The target is a PfkB family carbohydrate kinase domain-containing protein: MNARAVTVTLNPAIDQTVRLASLRPGHVHRARSSRDDAGGKGINVAACLADWGVPTAALGVLGGGNDGVFGALFSTRGIVDGCLRIPGSTRTNIKLVDEDNGETTDINLPGLALDDTALDAVSRRLGALLLPGLPGCCPAACRLDCRPMHGRDCRRRPPRRCARAAGHQRRRTCGCIE

The starting design is a 68-residue minibinder: SSLVEVPLVNRAGDRDLVVVAADKYVPAKPGGAALLTVGDARISFRFDEEMILTDVRIRRLTPEERAQ

Folding the sequences together gives this model.
Amino acid sequence: MNARAVTVTLNPAIDQTVRLASLRPGHVHRARSSRDDAGGKGINVAACLADWGVPTAALGVLGGGNDGVFGALFSTRGIVDGCLRIPGSTRTNIKLVDEDNGETTDINLPGLALDDTALDAVSRRLGALLLPGLPGCCPAACRLDCRPMHGRDCRRRPPRRCARAAGHQRRRTCGCIE
Amino acid sequence: SSLVEVPLVNRAGDRDLVVVAADKYVPAKPGGAALLTVGDARISFRFDEEMILTDVRIRRLTPEERAQ
């Protein structure tokens, strides 16, 4: 099995549905219910593909302040979570459902501001996923010698993962880090 | 925006289907790049002459690109 789907979502959303009796502007309301769903076209596609049994990875950017609904979706559907987390909150699209008259009112909150640092990080994740490291860019010892600074294990596979997460050493002798 | 599907094959022979909700899409020619615009970002997939994926980048649009 070497085929998979990869979605890239740079503008995710949370779809929040709030149900109430009658929406009256200027008044305080007590909602009957509230539900948050992971949203965004790319995220929805990833969920559909996973439901059909396609191996799926979701890449993109999520706000760290409210990413729980996305994490739950990915875990439940077996989607590989490749999304970068940055400070802040993913935008929320609020749908107010007036249950007395069936009308809906949408309130869309502002979203994440993506700077060059975030885009570079997603770019590296996407490249790492789609272009695994070239043979020979890791030292011959990368298979095993990555251990010294490892929180993890650099197991063998010719040029696999090297250097544990603590790879601040910049393996100047191995270009595969960058 | 619309859903864009980009089939990819890398040098190891891995086959991936990338799906992006994009505002703009320019398909690749051999030796060139597929370009997708998503808001203020551009996703590019570069290919060699045999249409094997060689590079992936995401960056902000330049002012010139934004004016287009």
């Amino acid at each position: 099995m070497n085929a998979r789907a990869v979605t890239v979502t740079l503008n995710p959303a949370i779809d929040q549905t709030v149900r109430l009796a009658s929406l009256r502007p200027g008044h305080v309301h007590r909602a009957r219910s509230s539900r948050d769903d992971a949203g965004g076209k790319g995220i929805n596609v990833a969920a559909c593909l996973a439901d059909w049994g396609v191996p799926t990875a979701a890449l993109g950017v999520l706000g760290g302040g409210n990413d729980g609904v996305f994490g739950a979706l990915f875990s439940t559907r077996g989607i590989v979570d490749g999304c970068l987390r940055i400070p802040g909150s993913t935008r929320t699209n609020i749908k107010l459902v007036d249950e007395d008259n069936g009308e809906t009112t949408d309130i869309n909150l502002p979203g994440l501001a993506l700077d060059d640092t975030a885009l570079d990080a997603v770019s590296r994740r996407l490249g790492a996923l789609l272009l695994p490291g070239l043979p020979g860019c890791c030292p011959a010892a990368c298979r095993l010698d990555c251990r010294p600074m490892h929180g993890r294990d650099c197991r063998r596979r010719p040029p696999r993962r090297c250097a544990r997460a603590a790879g601040h050493q910049r393996r100047r002798t191995c270009g595969c880090i960058e | 925006s619309s859903l864009v599907e980009v089939p990819l094959v890398n040098r190891a022979g891995d086959r991936d289907l990338v799906v992006v909700a994009a505002d703009k899409y320019v398909p690749a020619k051999p030796g060139g790049a597929a370009l997708l615009t998503v808001g203020d970002a551009r996703i590019s997939f570069r290919f060699d002459e045999e249409m094997i994926l060689t590079d992936v980048r995401i960056r902000r649009l330049t002012p010139e690109e934004r004016a287009q």

At the site, the binder's second strand pairs with the target strand running from Arg4 to Val8. Binder side chains cover a helical face of the target bearing Leu119, Val122, Leu126 and Leu130, while the binder's N-terminus lies by target Lys41 and Val45. All structures and binding effects here are inferred by computation, not measured. Each variant is made from and compared with the template, meaning the best design so far.

Q: Binder Val18, in the second strand, rests against target Leu130. What does V18T do?

A: Computed binding goes down sharply. The binder takes a different pose, with Thr18 against target Thr7. Threonine is about the size of valine, so the likely problem is placing a hydroxyl beside a leucine.

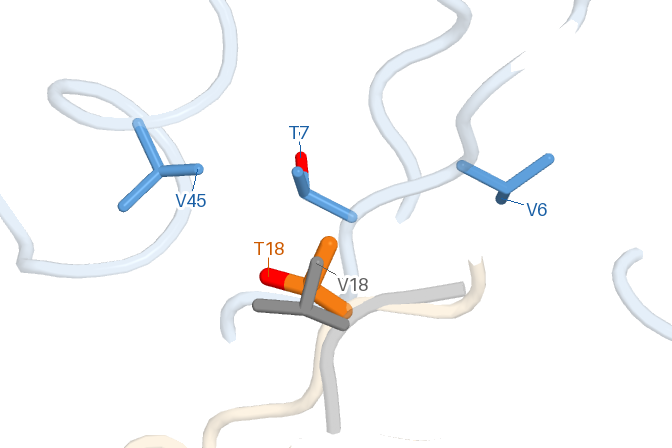
V18T near target Val6, Thr7 and Val45, with the template overlaid on the new pose; the old side chain is gray, the new one orange and target residues blue. These views use one predicted model apiece and draw its polar contacts as dashes; the discussion ignores those that don't recur across predictions.

Q: Binder Asp55, in the fifth strand, only grazes target Leu131. How does D55E fare?

A: It is predicted to bind worse. The pose changes, and Glu55 has no lasting target contact. Since the charge is the same, the extra length may be responsible.

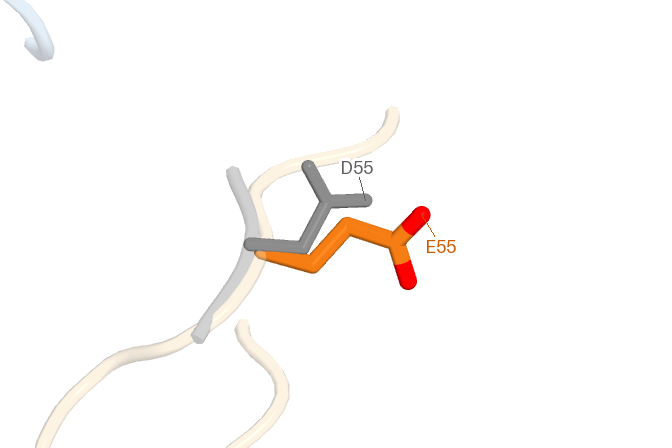
D55E, with the template overlaid and no target residue near enough to draw.

Q: Binder Arg15, in the second strand, lies against target Ala3 and shares a backbone hydrogen bond with target Arg4. What follows from R15E?

A: Predicted binding is much weaker. Glu15 holds neither contact, the binder shifts, and the hydrogen bonds from binder Ser1 to target Lys41 and binder Arg60 to target Leu114 disappear. The change may loosen this end of the strand pairing.

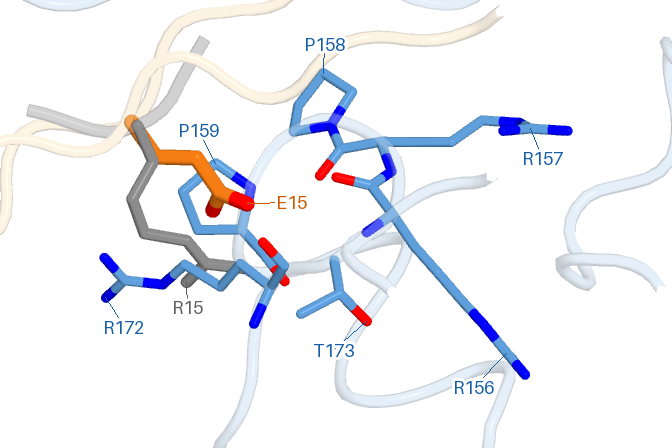
R15E, with the template overlaid, near target Arg156, Arg157, Pro158 and Arg172.

Q: Binder Val19, in the second strand, pairs its backbone with target Val6 and Val8 and touches target Val45. What is the effect of V19M?

A: It is predicted to impair binding greatly. In a different pose, Met19 keeps the bond to Val6, loses the one to Val8 and meets target Leu130. A compact, beta-branched valine probably suits both the strand and the space beside Val45 better than a long methionine.

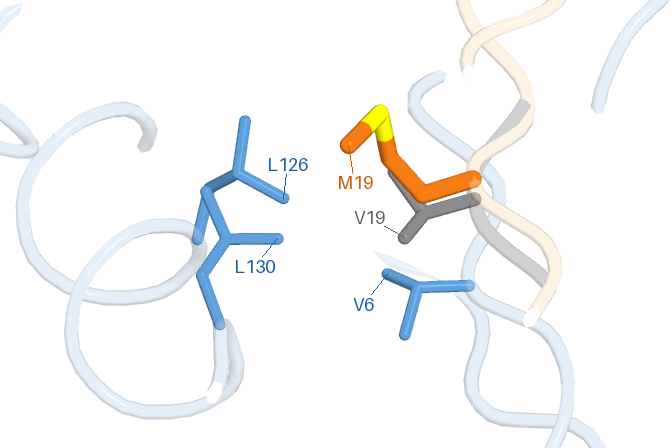
V19M, with the template overlaid, near target Val6, Leu126 and Leu130.

Q: Binder Arg57, in the fifth strand, brushes target Ser123. What happens with R57A?

A: Computed binding drops steeply. The binder sits differently, and Ala57 makes no stable contact. So light an original contact does not explain so large an effect.

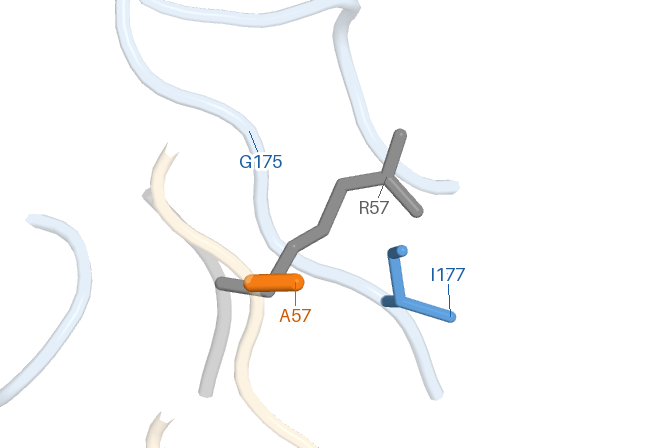
R57A, with the template overlaid, near target Gly175 and Ile177.

Q: R15V replaces the binder arginine that meets target Ala3 and Arg4 with a small hydrophobic residue. How does it compare?

A: This variant is predicted to bind far worse. The binder is repositioned, with Val15 just reaching target Arg147. Both glutamate and valine lose the pairing with Arg4, suggesting that arginine helps seat this part of the strand.

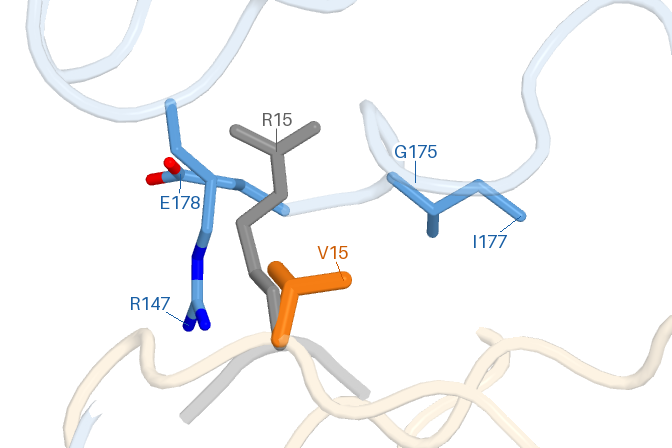
R15V, with the template overlaid, near target Arg147, Gly175, Ile177 and Glu178.

Q: Binder Ser1, at the N-terminus, hydrogen-bonds to target Lys41 through both backbone and side chain. What does S1D do?

A: Computed binding goes up greatly, and this variant becomes the template. Asp1 forms a salt bridge with Lys41 in place of those bonds. A negative carboxylate is probably a better partner for the positive lysine than a neutral hydroxyl.

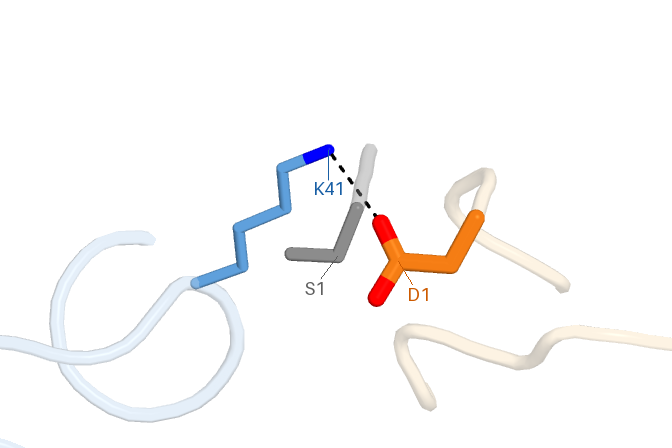
S1D beside target Lys41.

Q: With Asp1 in place, D55S alters the binder aspartate at the edge of target Leu131. What is the result?

A: Predicted binding is weaker. Ser55 still skims Leu131, but binder Arg15 loses touch with target Ala3, and binder Phe45 with target Leu130. Taken with D55E, this suggests that aspartate supports the interface indirectly.

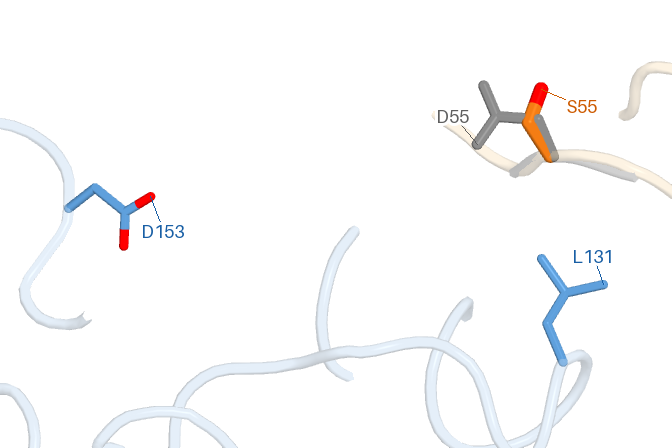
D55S with target Leu131 and Asp153.

Q: Binder Ala12, in the loop between the first two strands, has no regular target partner. How does A12N fare?

A: It is predicted to bind much worse. Asn12 finds no partner either, yet the pose changes. The contacts offer no explanation, though an altered loop shape is possible.

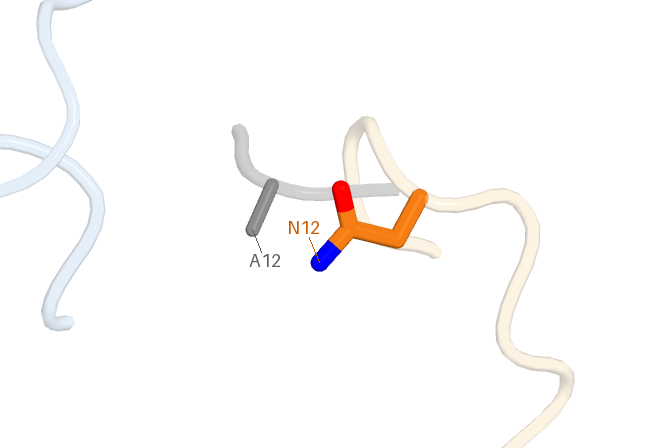
A12N, with the template overlaid and no target residue within drawing range.

Q: Binder Ala21, in the second strand, sits against target Lys41. What comes of A21D?

A: Computed binding goes down by a wide margin. Asp21 forms a salt bridge and backbone hydrogen bonds with target Arg4, in a different pose. A larger, charged residue may not fit beside Lys41, and the new bonds apparently do not repay the rearrangement.

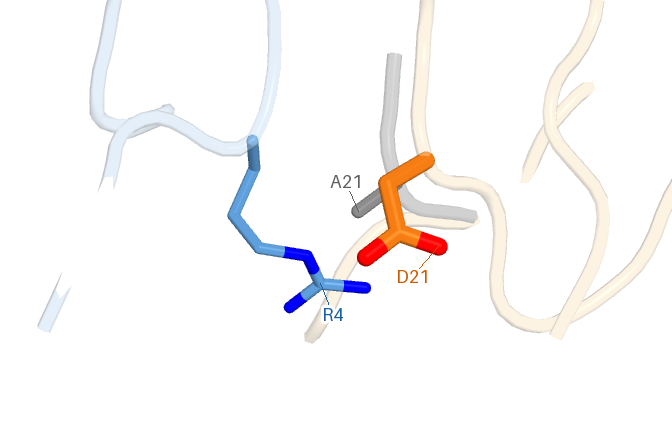
A21D, with the template overlaid, beside target Arg4.

Q: Binder Leu17, in the second strand, makes backbone hydrogen bonds with target Arg4 and Val6. What about L17I?

A: The change is predicted to impair binding severely. Ile17 keeps those bonds, and binder Arg60 gains contact with target Asp116. However, binder Arg15 parts from target Ala3 and Arg4, and binder Asp16 from target Leu130. Branching closer to the backbone may displace these strand neighbours.

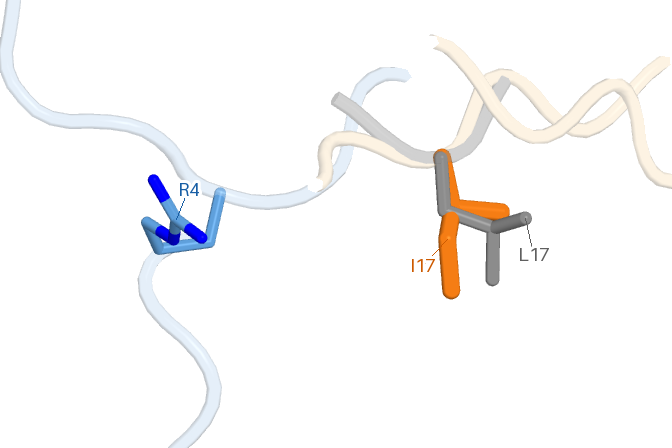
L17I beside target Arg4.

Q: Binder Arg11, in the loop after the first strand, has a glancing contact with target Leu134. What does R11I do?

A: Predicted binding is far weaker. The variant cannot be placed reliably on the target, so its contacts and the cause remain uncertain.

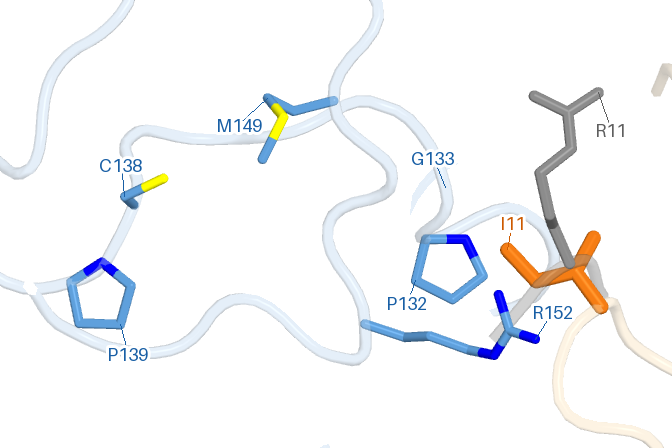
R11I with target residues including Pro132, Gly133, Met149 and Arg152.

Q: Binder Asp16, in the second strand, forms a salt bridge with target Arg4 and touches target Leu130. How does D16F compare?

A: It is predicted to improve binding, and the template now carries S1D/D16F. Phe16 lies against target Arg4, Leu129 and Leu130, while binder Asp1 gains a backbone hydrogen bond to target Lys41. Covering the leucines and the arginine's long side chain with a ring probably outweighs the lost salt bridge.

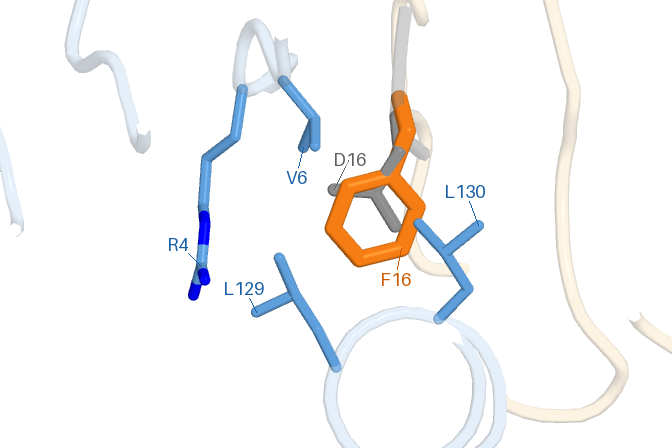
D16F with target Arg4, Val6, Leu129 and Leu130.

Q: Binder Ile58, in the fifth strand, nestles against target Leu119, Val122 and Ser123, with a backbone hydrogen bond to the serine. What follows from I58L?

A: Computed binding is about the same, so the template keeps Ile58. Leu58 preserves these contacts and also reaches target Leu10. This patch seems to accept either hydrophobic shape.

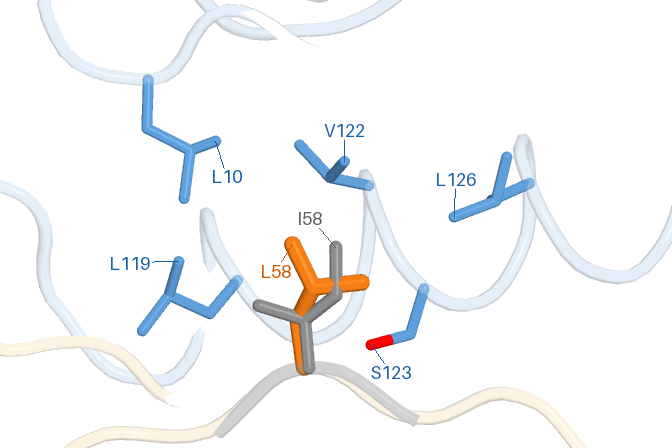
I58L with target Leu10, Leu119, Val122, Ser123 and Leu126.

Q: Binder Val20, in the second strand, contacts target Val8. What is the effect of V20I?

A: Predicted binding hardly moves, and Val20 stays. Ile20 meets the same target valine. Both residues are hydrophobic and beta-branched, so they probably do the same job.

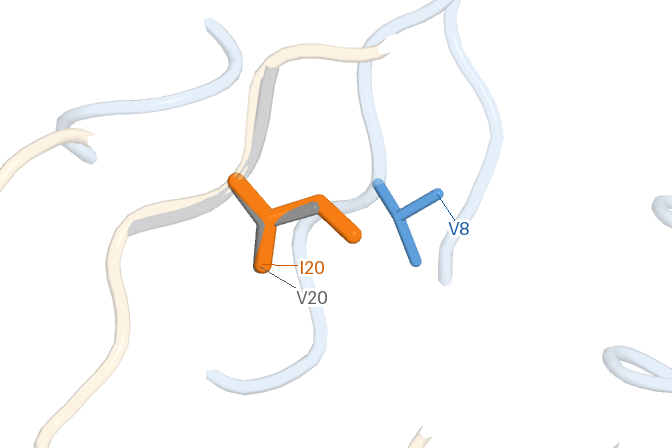
V20I, with the template overlaid, beside target Val8.

Q: R57N replaces the binder arginine that lightly touches target Ser123. How does this variant fare?

A: It is predicted to bind about as well as the template and is not carried forward. Asn57 makes the same faint contact. Positive charge therefore seems unnecessary here, and the contacts leave open why asparagine is tolerated while alanine, on an earlier template, is not.

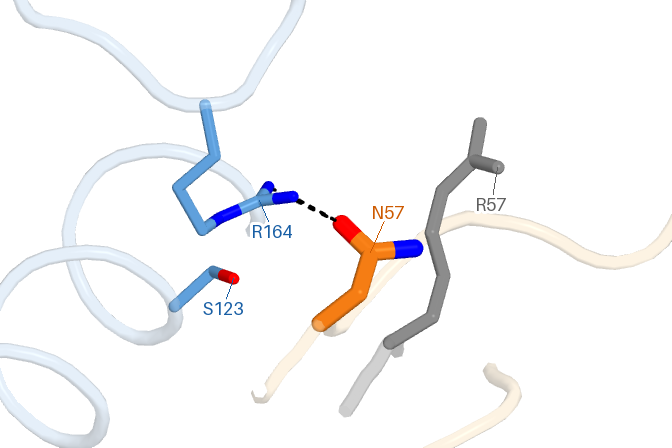
R57N with target Ser123 and Arg164.

Q: A21K puts a positive side chain where binder Ala21 meets target Lys41. What happens?

A: Computed binding falls a long way. The pose changes, and Lys21 lies against target Arg4 and pairs with its backbone. Opposite charges at this position end up at the same target residue, which suggests a problem with size or polarity more than with the sign of the charge.

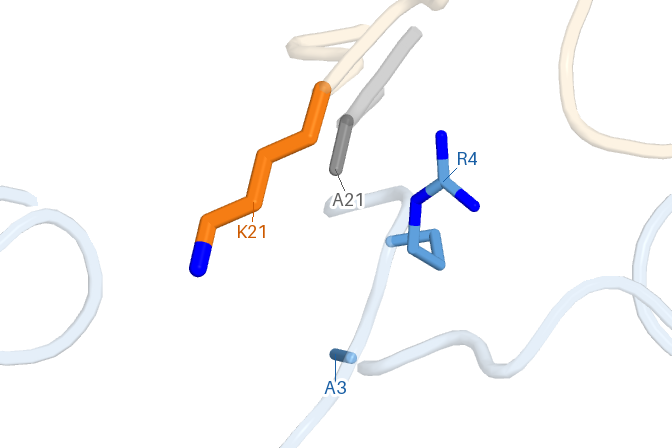
A21K, with the template overlaid, near target Ala3 and Arg4.

Q: Binder Phe16 covers target Arg4, Leu129 and Leu130. What does F16Y do?

A: Predicted binding is essentially unchanged, and Phe16 remains. Tyr16 touches target Ala3, Arg4, Val6 and Leu130 and hydrogen-bonds to the backbone of target Leu129. The shared aromatic ring probably supplies the benefit, with the new bond perhaps only offsetting the hydroxyl's lost bonds to water.

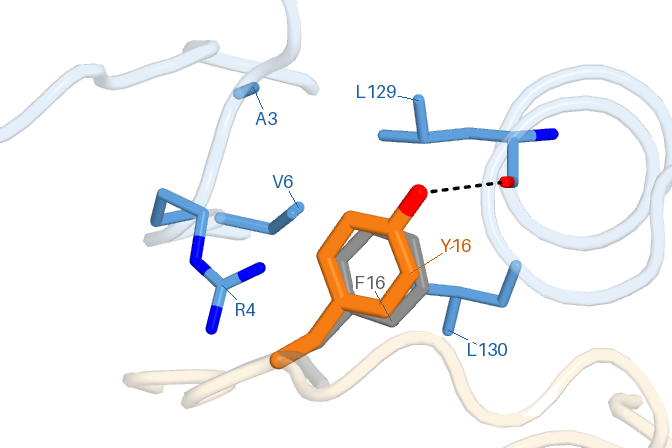
F16Y with target Ala3, Arg4, Val6, Leu129 and Leu130.

The best design overall is S1D/D16F, which has a confidently modelled interface and is predicted to bind far better than the start: DSLVEVPLVNRAGDRFLVVVAADKYVPAKPGGAALLTVGDARISFRFDEEMILTDVRIRRLTPEERAQ

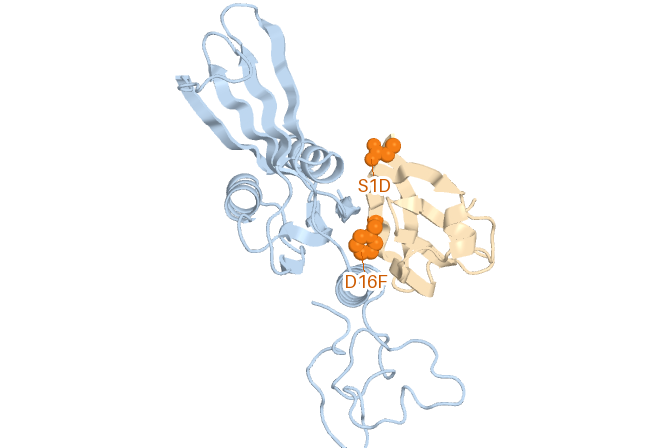
The final complex, with the target pale blue, the binder pale orange and the S1D/D16F side chains as orange spheres.

The predictions favor a binder whose second strand pairs with target Arg4, Val6 and Val8 through the backbones of binder Arg15, Leu17 and Val19. Side chains matter even where the backbone makes the bonds, since every replacement tried at these positions greatly weakens computed binding. Along the same binder strand, they favor an aromatic ring at 16, valine at 18, valine or isoleucine at 20, and a small alanine at 21.

The target's leucine-rich face is best met, in the models, by hydrophobic side chains. Binder Leu8, Phe16, Val18, Phe45, Leu53 and Val56 gather around target Leu130, while isoleucine or leucine at binder position 58 covers target Leu119 and Val122. Complementary charges complete the interface: binder Asp1 pairs with target Lys41, the largest predicted gain, and binder Arg60, which no variant tests, pairs with target Asp116.

The predictions argue against a hydroxyl at binder position 18, a long side chain at 19, isoleucine at 17 and either charge at 21. They also favor keeping binder Arg11, Ala12 and Asp55, with arginine or asparagine at 57, because even residues with little target contact can affect computed binding.